Editing a minibinder against an Alicyclobacillus cupredoxin domain

The target was a cupredoxin domain-containing protein from Alicyclobacillus, and the binder was a helical minibinder of 89 residues. Nothing was measured in a laboratory: every structure and every outcome here was a computed prediction.

Target sequence: MVEVVTMRRFSIWGRWAVAAGALALTGLSAFFAPQVQAQPRTLQIAITDAGFRPQNILVALNQPLQLRVVNVGKKAHQFSIPYYRIYTETLAPGRVSTIGFAPWTSGRFEYISDPAGGGGAEFTGWMTVVDATQRLK

Starting binder: MSAYERQLDELLAKSDDELRAIAADGRAYFRERFYPLVAADAGDDADDDEIERKLSSLATLITYLVEAKAEGKISDEDFRNSYRFFLGL

Backbone model:
């Protein structure tokens, strides 16, 4: 089943407002002096021949981050977070892959190494995505 | 050793019951133990709203770690790694 995630709202009655809205935004271009985007923090994940280090990571919902995945083992490995459709190529020993994203769903998600591509995960870790904007109870 | 590292060691030394109490209602704990540290990091000219936002985000993230440790779902090593990641240590 293909879940069609419609990121655009279909405003059936507002299609005419889109044209008017575009004209109203003409003046905003002059204020593209950027708020300098802070460089996203980098979280390193090492792939050993025995598993991931760390095996559990915690990240914030909607906060941009970079995952720096490094194969520190002697065998080829791979990194995927299937829920987020993140898949690296096979990583030879010493190779690095850097993945930038902002997690858009809170929850707990597996990351895996599957260098054979469908042979099954050789080991698993977990990424927990937390909505840190909620007030502390 | 930074003050944040002292707080990390104190968290890891707490009993499961103490951790569960923080997870249930940590507001006083975070204000007493973390507010001064967050304020000091922000500097003398920091906006109070910015300090409060950072404290709230940090408290929420640490509460997840605290709850996970109280439930035996996270190793101390992974707790330390996540804690240090959020604090930029």
């Amino acid at each position: 089943m293909v879940e069609v995630v419609t990121m655009r709202r279909f405003s059936i009655w507002g299609r005419w407002a889109v044209a008017a809205g575009a004209l109203a935004l003409t003046g905003l271009s002059a204020f593209f002096a950027p708020q300098v985007q802070a460089q996203p923090r980098t979280l390193q994940i090492a792939i050993t021949d025995a598993g991931f280090r760390p095996q559990n990571i915690l990240v914030a919902l909607n906060q941009p981050l970079q995952l720096r995945v490094v194969n520190v083992g002697k065998k080829a490995h791979q990194f995927s977070i299937p829920y987020y459709r993140i898949y690296t190529e096979t990583l030879a020993p010493g190779r690095v892959s850097t993945i930038g994203f902002a997690p858009w769903t809170s929850g707990r998600f597996e990351y895996i190494s599957d260098p054979a591509g469908g042979g099954g995960a050789e080991f698993t870790g977990w990424m927990t995505v937390v909505d840190a904007t909620q007030r502390l109870k | 050793m930074s003050a944040y590292e002292r707080q990390l060691d104190e968290l890891l030394a707490k009993s499961d019951d103490e951790l569960r109490a923080i997870a249930a209602d940590g507001r006083a704990y975070f204000r007493e133990r973390f507010y001064p540290l967050v304020a000091a990091d922000a500097g003398d000219d920091a906006d109070d709203d910015e300090i409060e936002r950072k404290l709230s985000s940090l408290a929420t993230l640490i509460t997840y770690l605290v709850e996970a440790k109280a439930e035996g779902k996270i190793s101390d090593e992974d707790f330390r790694n996540s804690y240090r990641f959020f604090l930029g240590l």

The starting design sat on the target mainly through its fourth and fifth helices. On helix 4, Thr60, Leu61, Tyr64 and Leu65 covered a nonpolar patch made of target Leu58, Val130 and Ala132. On helix 5, Glu77 formed a salt bridge with target Arg53, while Asp78 lay against target Pro54 and hydrogen bonded to target Asn56. Binder Phe85 and Phe86 both made backbone hydrogen bonds to target Arg41, the first resting on target residues 41 to 43 and the second on target Leu58 and Val59. From helix 3, Arg27 reached Leu136 and Lys137 in the target's tail.

Variant 1. Changing lysine 54 to arginine, on binder helix 4, left the predicted hold on the target about as it was. Neither side chain had a lasting contact with the target, which probably made this swap of positive residues easy to tolerate. The binder shifted, bringing its Leu55 to target Leu136 and its Ser57 to the backbone of target Ala132, but the starting design remained the current lead.

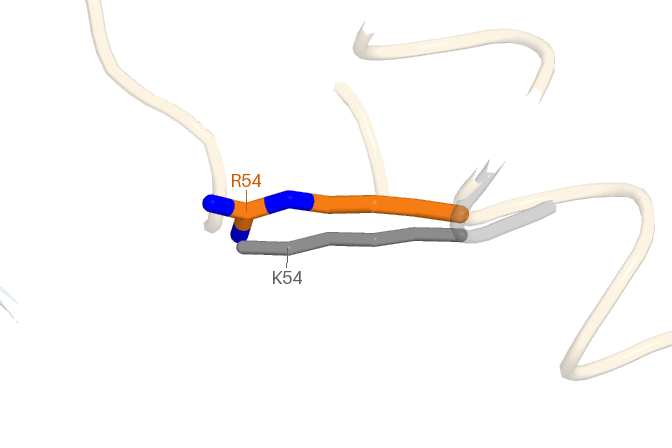
Lysine 54 (gray) to arginine (orange), with the old binder laid onto the new pose and no target residue, blue in other close-ups, near enough to draw. In every panel, a dashed line is a polar contact in that particular model; the discussion ignores those that don't recur across predictions.

Variant 2. The mutant combining serine 57 to proline and threonine 60 to serine, both on helix 4, honestly looked like a large step backward in the prediction. Thr60 had rested on target Ala132 and Ser57 had grazed it; afterward the binder could not be placed reliably. Proline can disrupt a helix and serine lacks threonine's methyl group, so either edit could have been responsible.

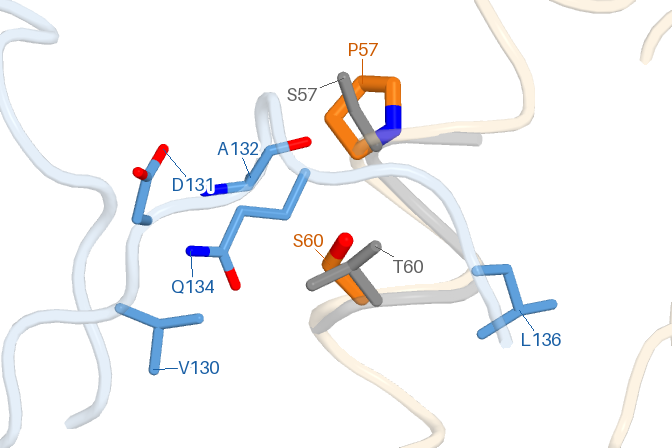
Serine 57 to proline and threonine 60 to serine, overlaid on the earlier pose near target Val130, Ala132 and Leu136.

Variant 3. Changing glutamate 77 to lysine, on helix 5, left the design a much weaker predicted binder. Glutamate had paired with target Arg53, whereas the variant had no dependable binding arrangement. Replacing an attraction with two neighboring positive charges was the likely cause.

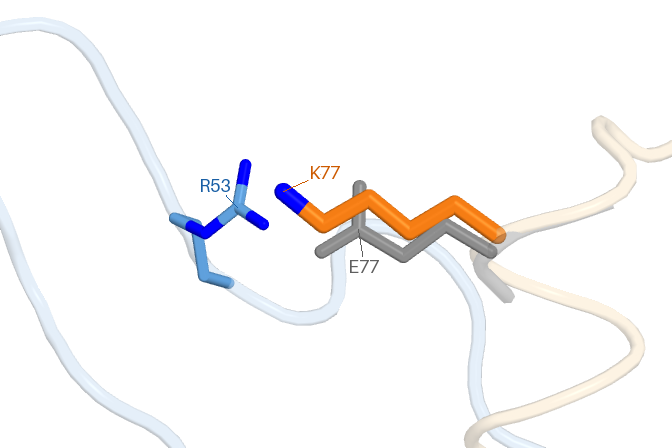
Glutamate 77 to lysine, overlaid on the earlier pose beside target Arg53.

Variant 4. Changing threonine 60 to valine, on helix 4, made the modelled hold tighter than the current lead's. Valine kept the contact with target Ala132 and added target Gln134. As the binder repositioned, its Ser57 and Asp78 gained hydrogen bonds to the target backbone at Ala132 and Gln55, respectively. Valine has a methyl where threonine has a hydroxyl, which may have suited the nonpolar patch, although the repositioning could have mattered as much. This variant became the current lead.

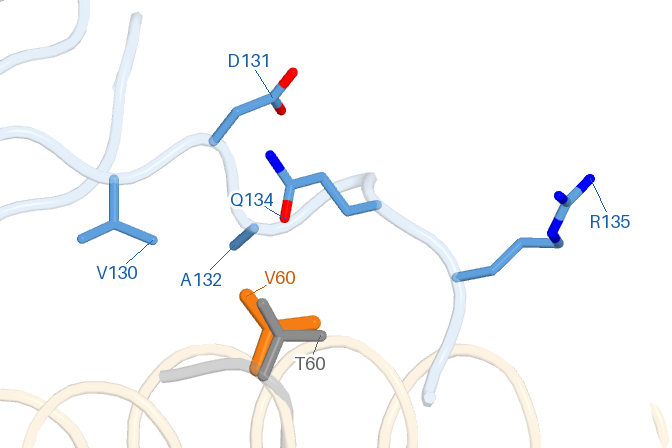
Threonine 60 to valine near target Val130, Ala132 and Gln134, with the old binder laid onto the new pose.

Variant 5. The leucine 87 to alanine mutant, altered on helix 5, looked like a predicted improvement. Leucine had only brushed target Ile12 and Arg41, and alanine still brushed Arg41. The pose moved, perhaps because a smaller side chain at the rim let the binder settle, but such faint contacts did not explain the gain. The edit was carried forward.

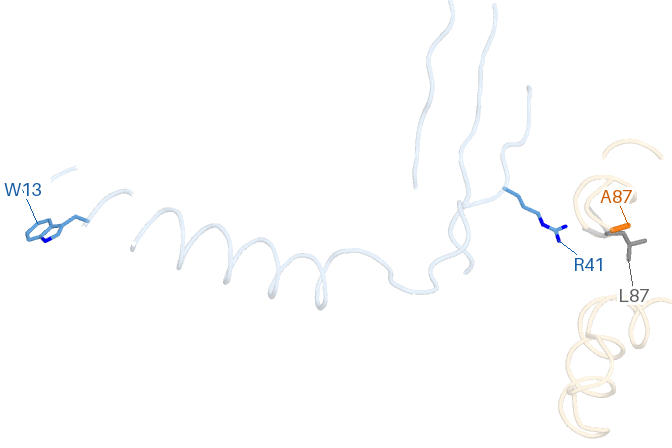
Leucine 87 to alanine, with target Trp13 and Arg41.

Variant 6. Changing tyrosine 64 to asparagine, on helix 4, gave a binder expected to be far weaker. Tyrosine had lain across target Leu58, Thr128 and Val130 and hydrogen bonded to Thr128. With asparagine, no convincing complex emerged. A short polar side chain presumably could not cover the surface that the aromatic ring had buried.

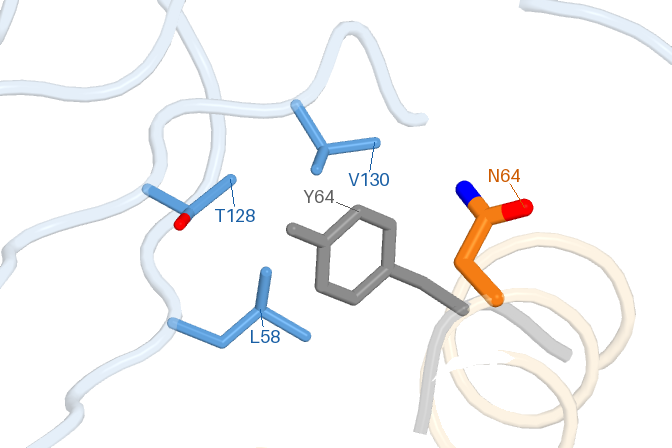
Tyrosine 64 to asparagine, overlaid on the earlier pose with target Leu58, Thr128 and Val130.

Variant 7. Changing aspartate 25 to tyrosine, in a binder loop, loosened the predicted hold relative to the current lead. Aspartate had made glancing contact with target Lys137, and tyrosine found no consistent partner. A weak charge attraction or the loop's shape may have suffered, though the contacts offered little evidence.

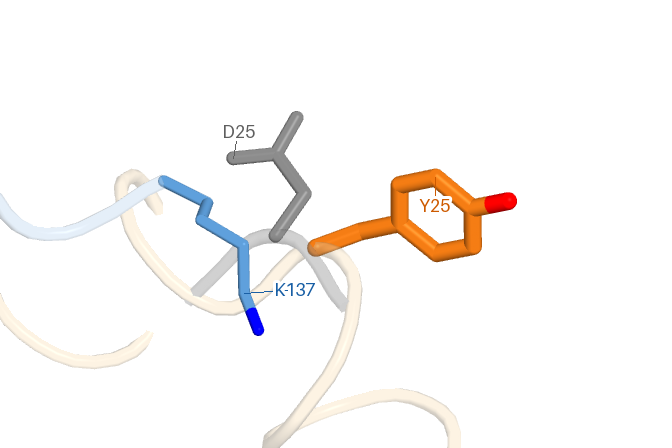
Aspartate 25 to tyrosine, with target Lys137.

Variant 8. The serine 57 to asparagine mutant, on helix 4, looked like a major step backward as modelled. Asparagine still touched target Ala132 but lacked serine's hydrogen bond to that residue's backbone. Farther away, binder Phe86 lost its backbone hydrogen bond to target Arg41. Whether either loss caused so large a drop was unclear.

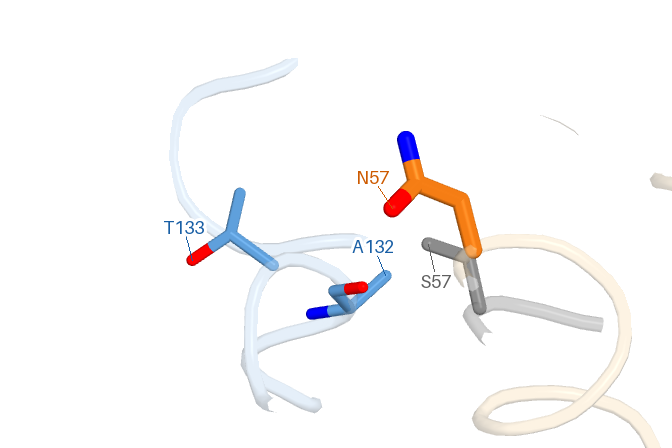
Serine 57 to asparagine, with target Ala132 and Thr133.

Variant 9. Changing leucine 61 to alanine, on helix 4, left a far weaker binder by prediction. Leucine had nestled among target Leu58, Val130 and Ala132, and without it the binder's position became uncertain. Trimming the side chain to a methyl group probably left a hole in the hydrophobic center of the interface.

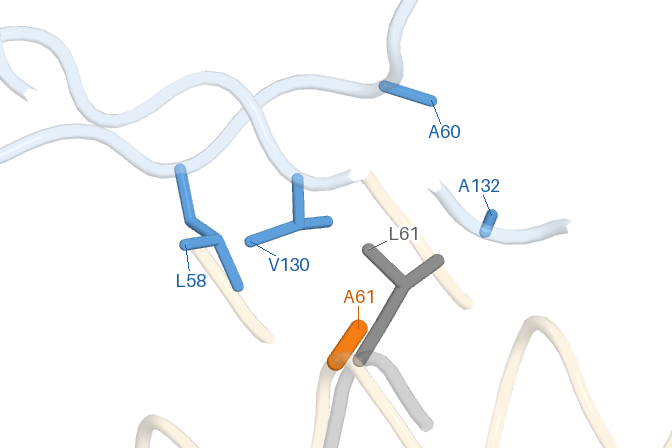
Leucine 61 to alanine, with target Leu58, Ala60, Val130 and Ala132.

Variant 10. Changing serine 57 to glutamate tightened the computed hold on the target. Like asparagine, glutamate stayed against target Ala132 and gave up the hydrogen bond to its backbone, so losing that bond could not alone account for asparagine's result. Glutamate favors helices more than serine or asparagine does and may have steadied helix 4, but the contacts did not reveal the reason. The edit joined the current lead.

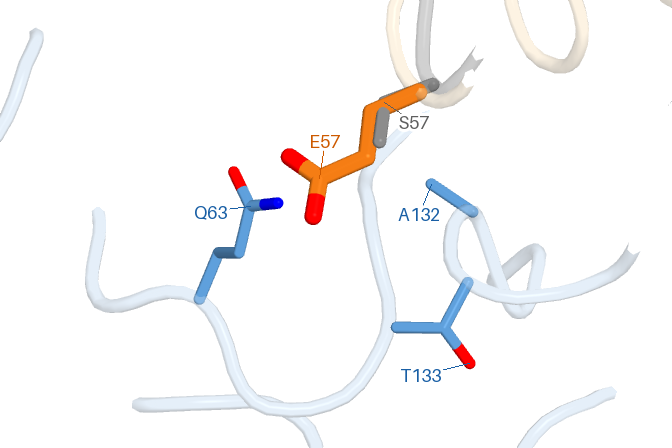
Serine 57 to glutamate, with target Gln63, Ala132 and Thr133.

Variant 11. The phenylalanine 86 to leucine mutant, on helix 5, honestly looked like an improvement in the prediction. In the current lead, phenylalanine had touched target Leu58 and Val59. Leucine kept the first contact and restored the backbone hydrogen bond to target Arg41. Binder Ile74 also met target Asn56, while binder Val60 and Tyr64 stopped touching target Gln134 and Thr128, respectively. The smaller side chain may have let helix 5 seat more comfortably, and it was kept.

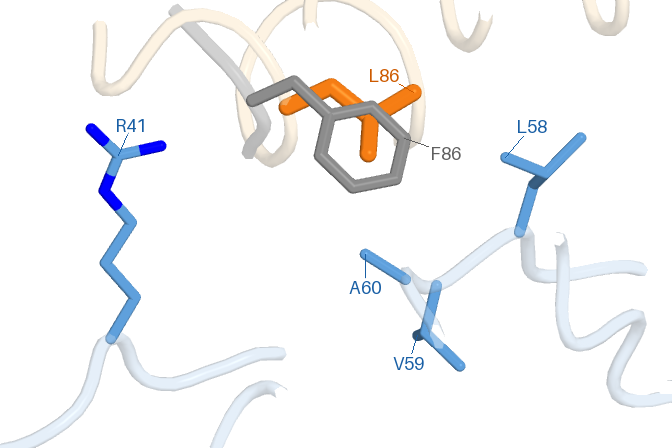
Phenylalanine 86 to leucine, with target Arg41, Leu58, Val59 and Ala60.

Variant 12. Changing leucine 86 to proline produced a much weaker modelled binder. The bond to target Arg41 and the contact with target Leu58 both vanished. In the shifted pose, binder Tyr64 and Ser82 picked up target Thr128 and Ile57, but binder Val60, Leu61 and Ile74 parted from target Leu136, Val130 and Asn56, respectively. Proline has a constrained backbone and no amide hydrogen, so it likely distorted this end of helix 5.

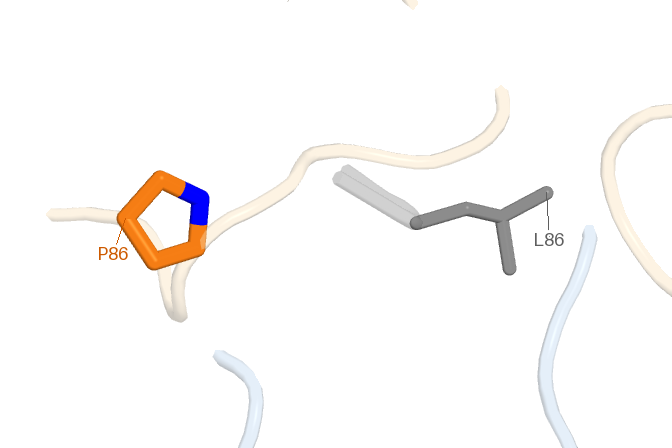
Leucine 86 to proline, with the old binder laid onto the new pose and no target residue near enough to draw.

Variant 13. Changing aspartate 78 to leucine, on helix 5, left the predicted hold far looser. Aspartate had leaned on target Pro54 and hydrogen bonded to the backbone of target Gln55 and Asn56, as well as to the Asn56 side chain. The variant yielded no trustworthy placement. Leucine's side chain cannot form hydrogen bonds, so those polar groups were probably left without a partner.

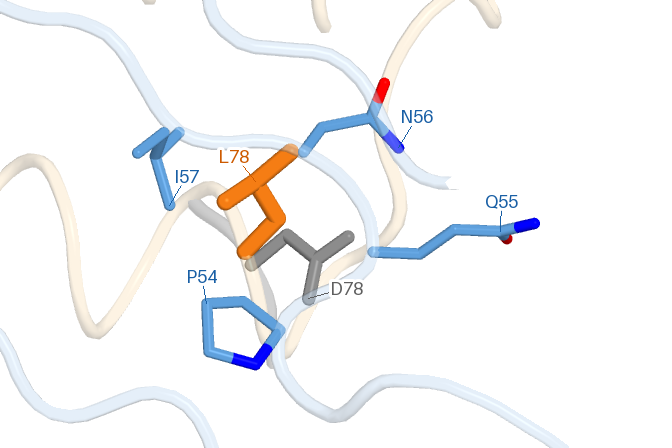
Aspartate 78 to leucine, overlaid on the earlier pose with target Pro54, Gln55, Asn56 and Ile57.

Variant 14. The valine 60 to threonine mutant, which restored the original residue, looked like a wash in the prediction. Both side chains touched target Ala132 and Leu136, although binder Asp78 lost its bond to the side chain of target Asn56. Valine's earlier advantage apparently depended on the surrounding design, which had since changed. The current lead kept valine.

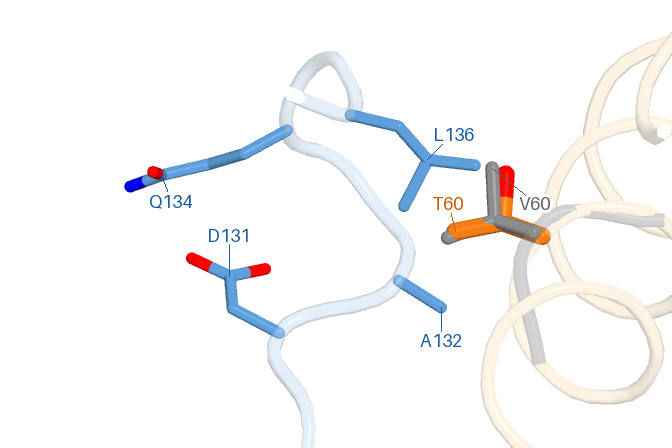
Valine 60 to threonine, with target Asp131, Ala132, Gln134 and Leu136.

Variant 15. Changing glutamate 77 to tyrosine together with asparagine 81 to serine, both on helix 5, made a stronger predicted binder. Tyrosine traded the salt bridge for packing against target Arg53 and Pro54, and serine settled on Pro54, which asparagine had only skimmed. On helix 4, Ala59 reached target Leu136, Val60 touched target Gln134, and Tyr64 hydrogen bonded to that glutamine. Binder Leu86 lost contact with target Leu58. Aromatic rings often lie well against arginine and proline, and a smaller neighbor may have made room, but neither edit was tested alone. Both were carried forward.

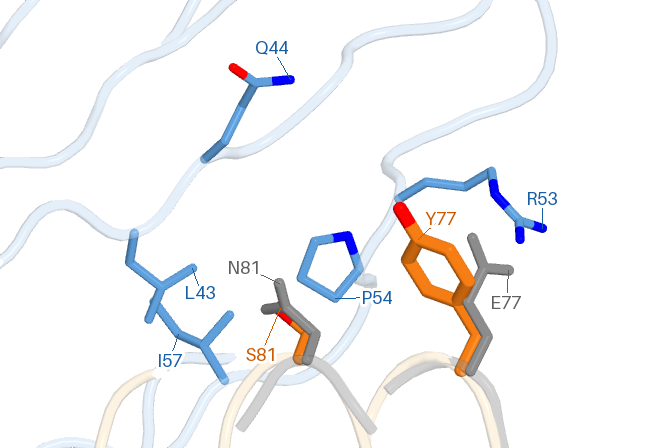
Glutamate 77 to tyrosine and asparagine 81 to serine, with target Leu43, Arg53, Pro54 and Ile57.

Variant 16. Changing valine 60 to glutamate left the modelled hold looser than the current lead's. Valine had touched target Ala132, Gln134 and Leu136; glutamate retained only Ala132. The pose moved, and binder Ala59 and Tyr64 also let go of the tail, though Tyr64 and Leu86 regained target Thr128 and Leu58, respectively. A charged side chain seemed a poor match for a site that had accepted compact, neutral valine and threonine.

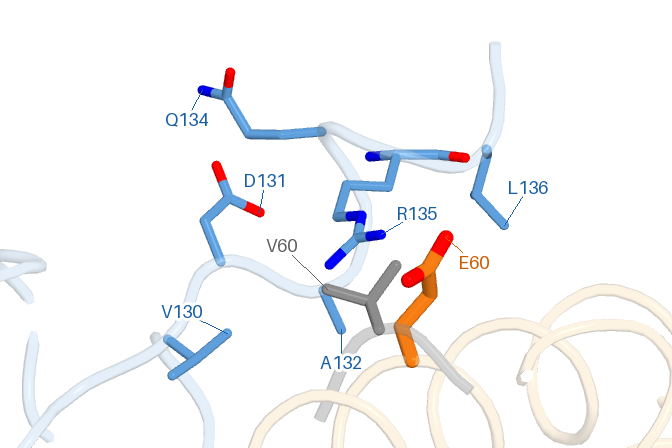
Valine 60 to glutamate near target Asp131, Ala132, Gln134 and Leu136, with the old binder laid onto the new pose.

Variant 17. The leucine 61 to arginine mutant looked, as computed, like a large step backward. Leucine had contacted target Leu58, Ala60, Val130 and Ala132. Arginine kept the two alanines and hydrogen bonded to target Gln63, but brought its positive charge close to target Arg41. The binder shifted, and its Glu57, Val60 and Tyr64 lost interactions with the tail, although its Leu86 regained target Leu58. Lost hydrophobic packing and charge repulsion probably both contributed.

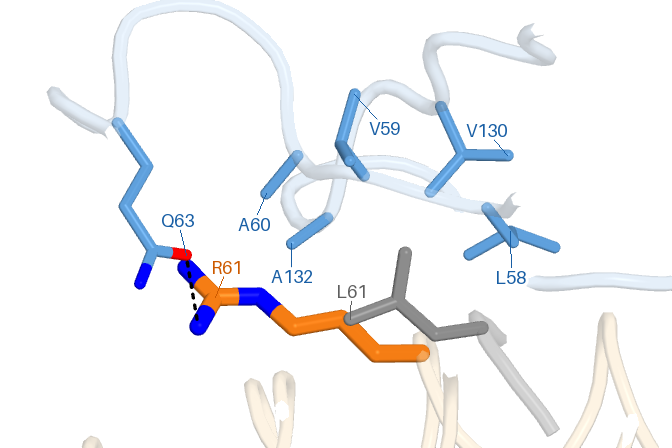
Leucine 61 to arginine, with target Leu58, Ala60, Gln63, Val130 and Ala132.

The best design overall was variant 15, predicted to bind far better than the start and modelled with a confident interface. It carried threonine 60 to valine, leucine 87 to alanine, serine 57 to glutamate, phenylalanine 86 to leucine, glutamate 77 to tyrosine and asparagine 81 to serine.

Final binder: MSAYERQLDELLAKSDDELRAIAADGRAYFRERFYPLVAADAGDDADDDEIERKLSELAVLITYLVEAKAEGKISDYDFRSSYRFLAGL

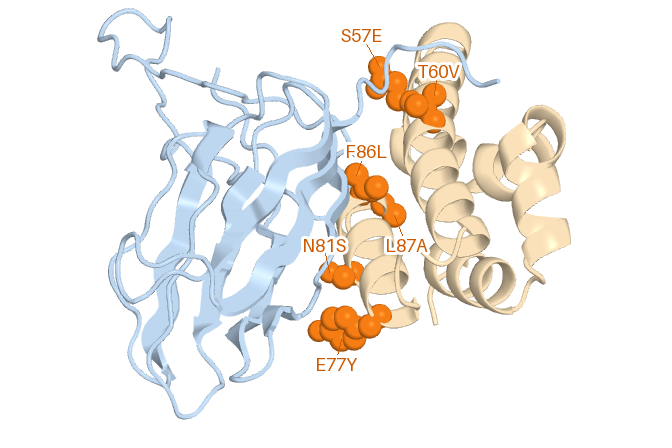
The whole final complex, with the target pale blue, the binder pale orange and the side chains that differ from the start as orange spheres.

Against this target, the predictions favored large, mostly hydrophobic side chains on binder helix 4, with Leu61 and Tyr64 covering the patch around target Leu58 and Val130. Beside them, binder position 60 did best with compact, uncharged valine or threonine facing the target's tail, and position 57 with glutamate. On helix 5, they favored Asp78 as a hydrogen bond partner for target Gln55 and Asn56, and Tyr77 together with Ser81 over target Arg53 and Pro54. At that helix's end, the preferred residues were Leu86 and a small Ala87, with Phe85 and Leu86 making backbone hydrogen bonds to target Arg41.

The predictions argued against shrinking binder residues 61 or 64, putting a positive charge at 61 or 77 near the target's arginines, and placing glutamate at 60 or leucine at 78. They also disfavored asparagine at 57, tyrosine at 25 and proline in the contacting helices, most clearly at position 86.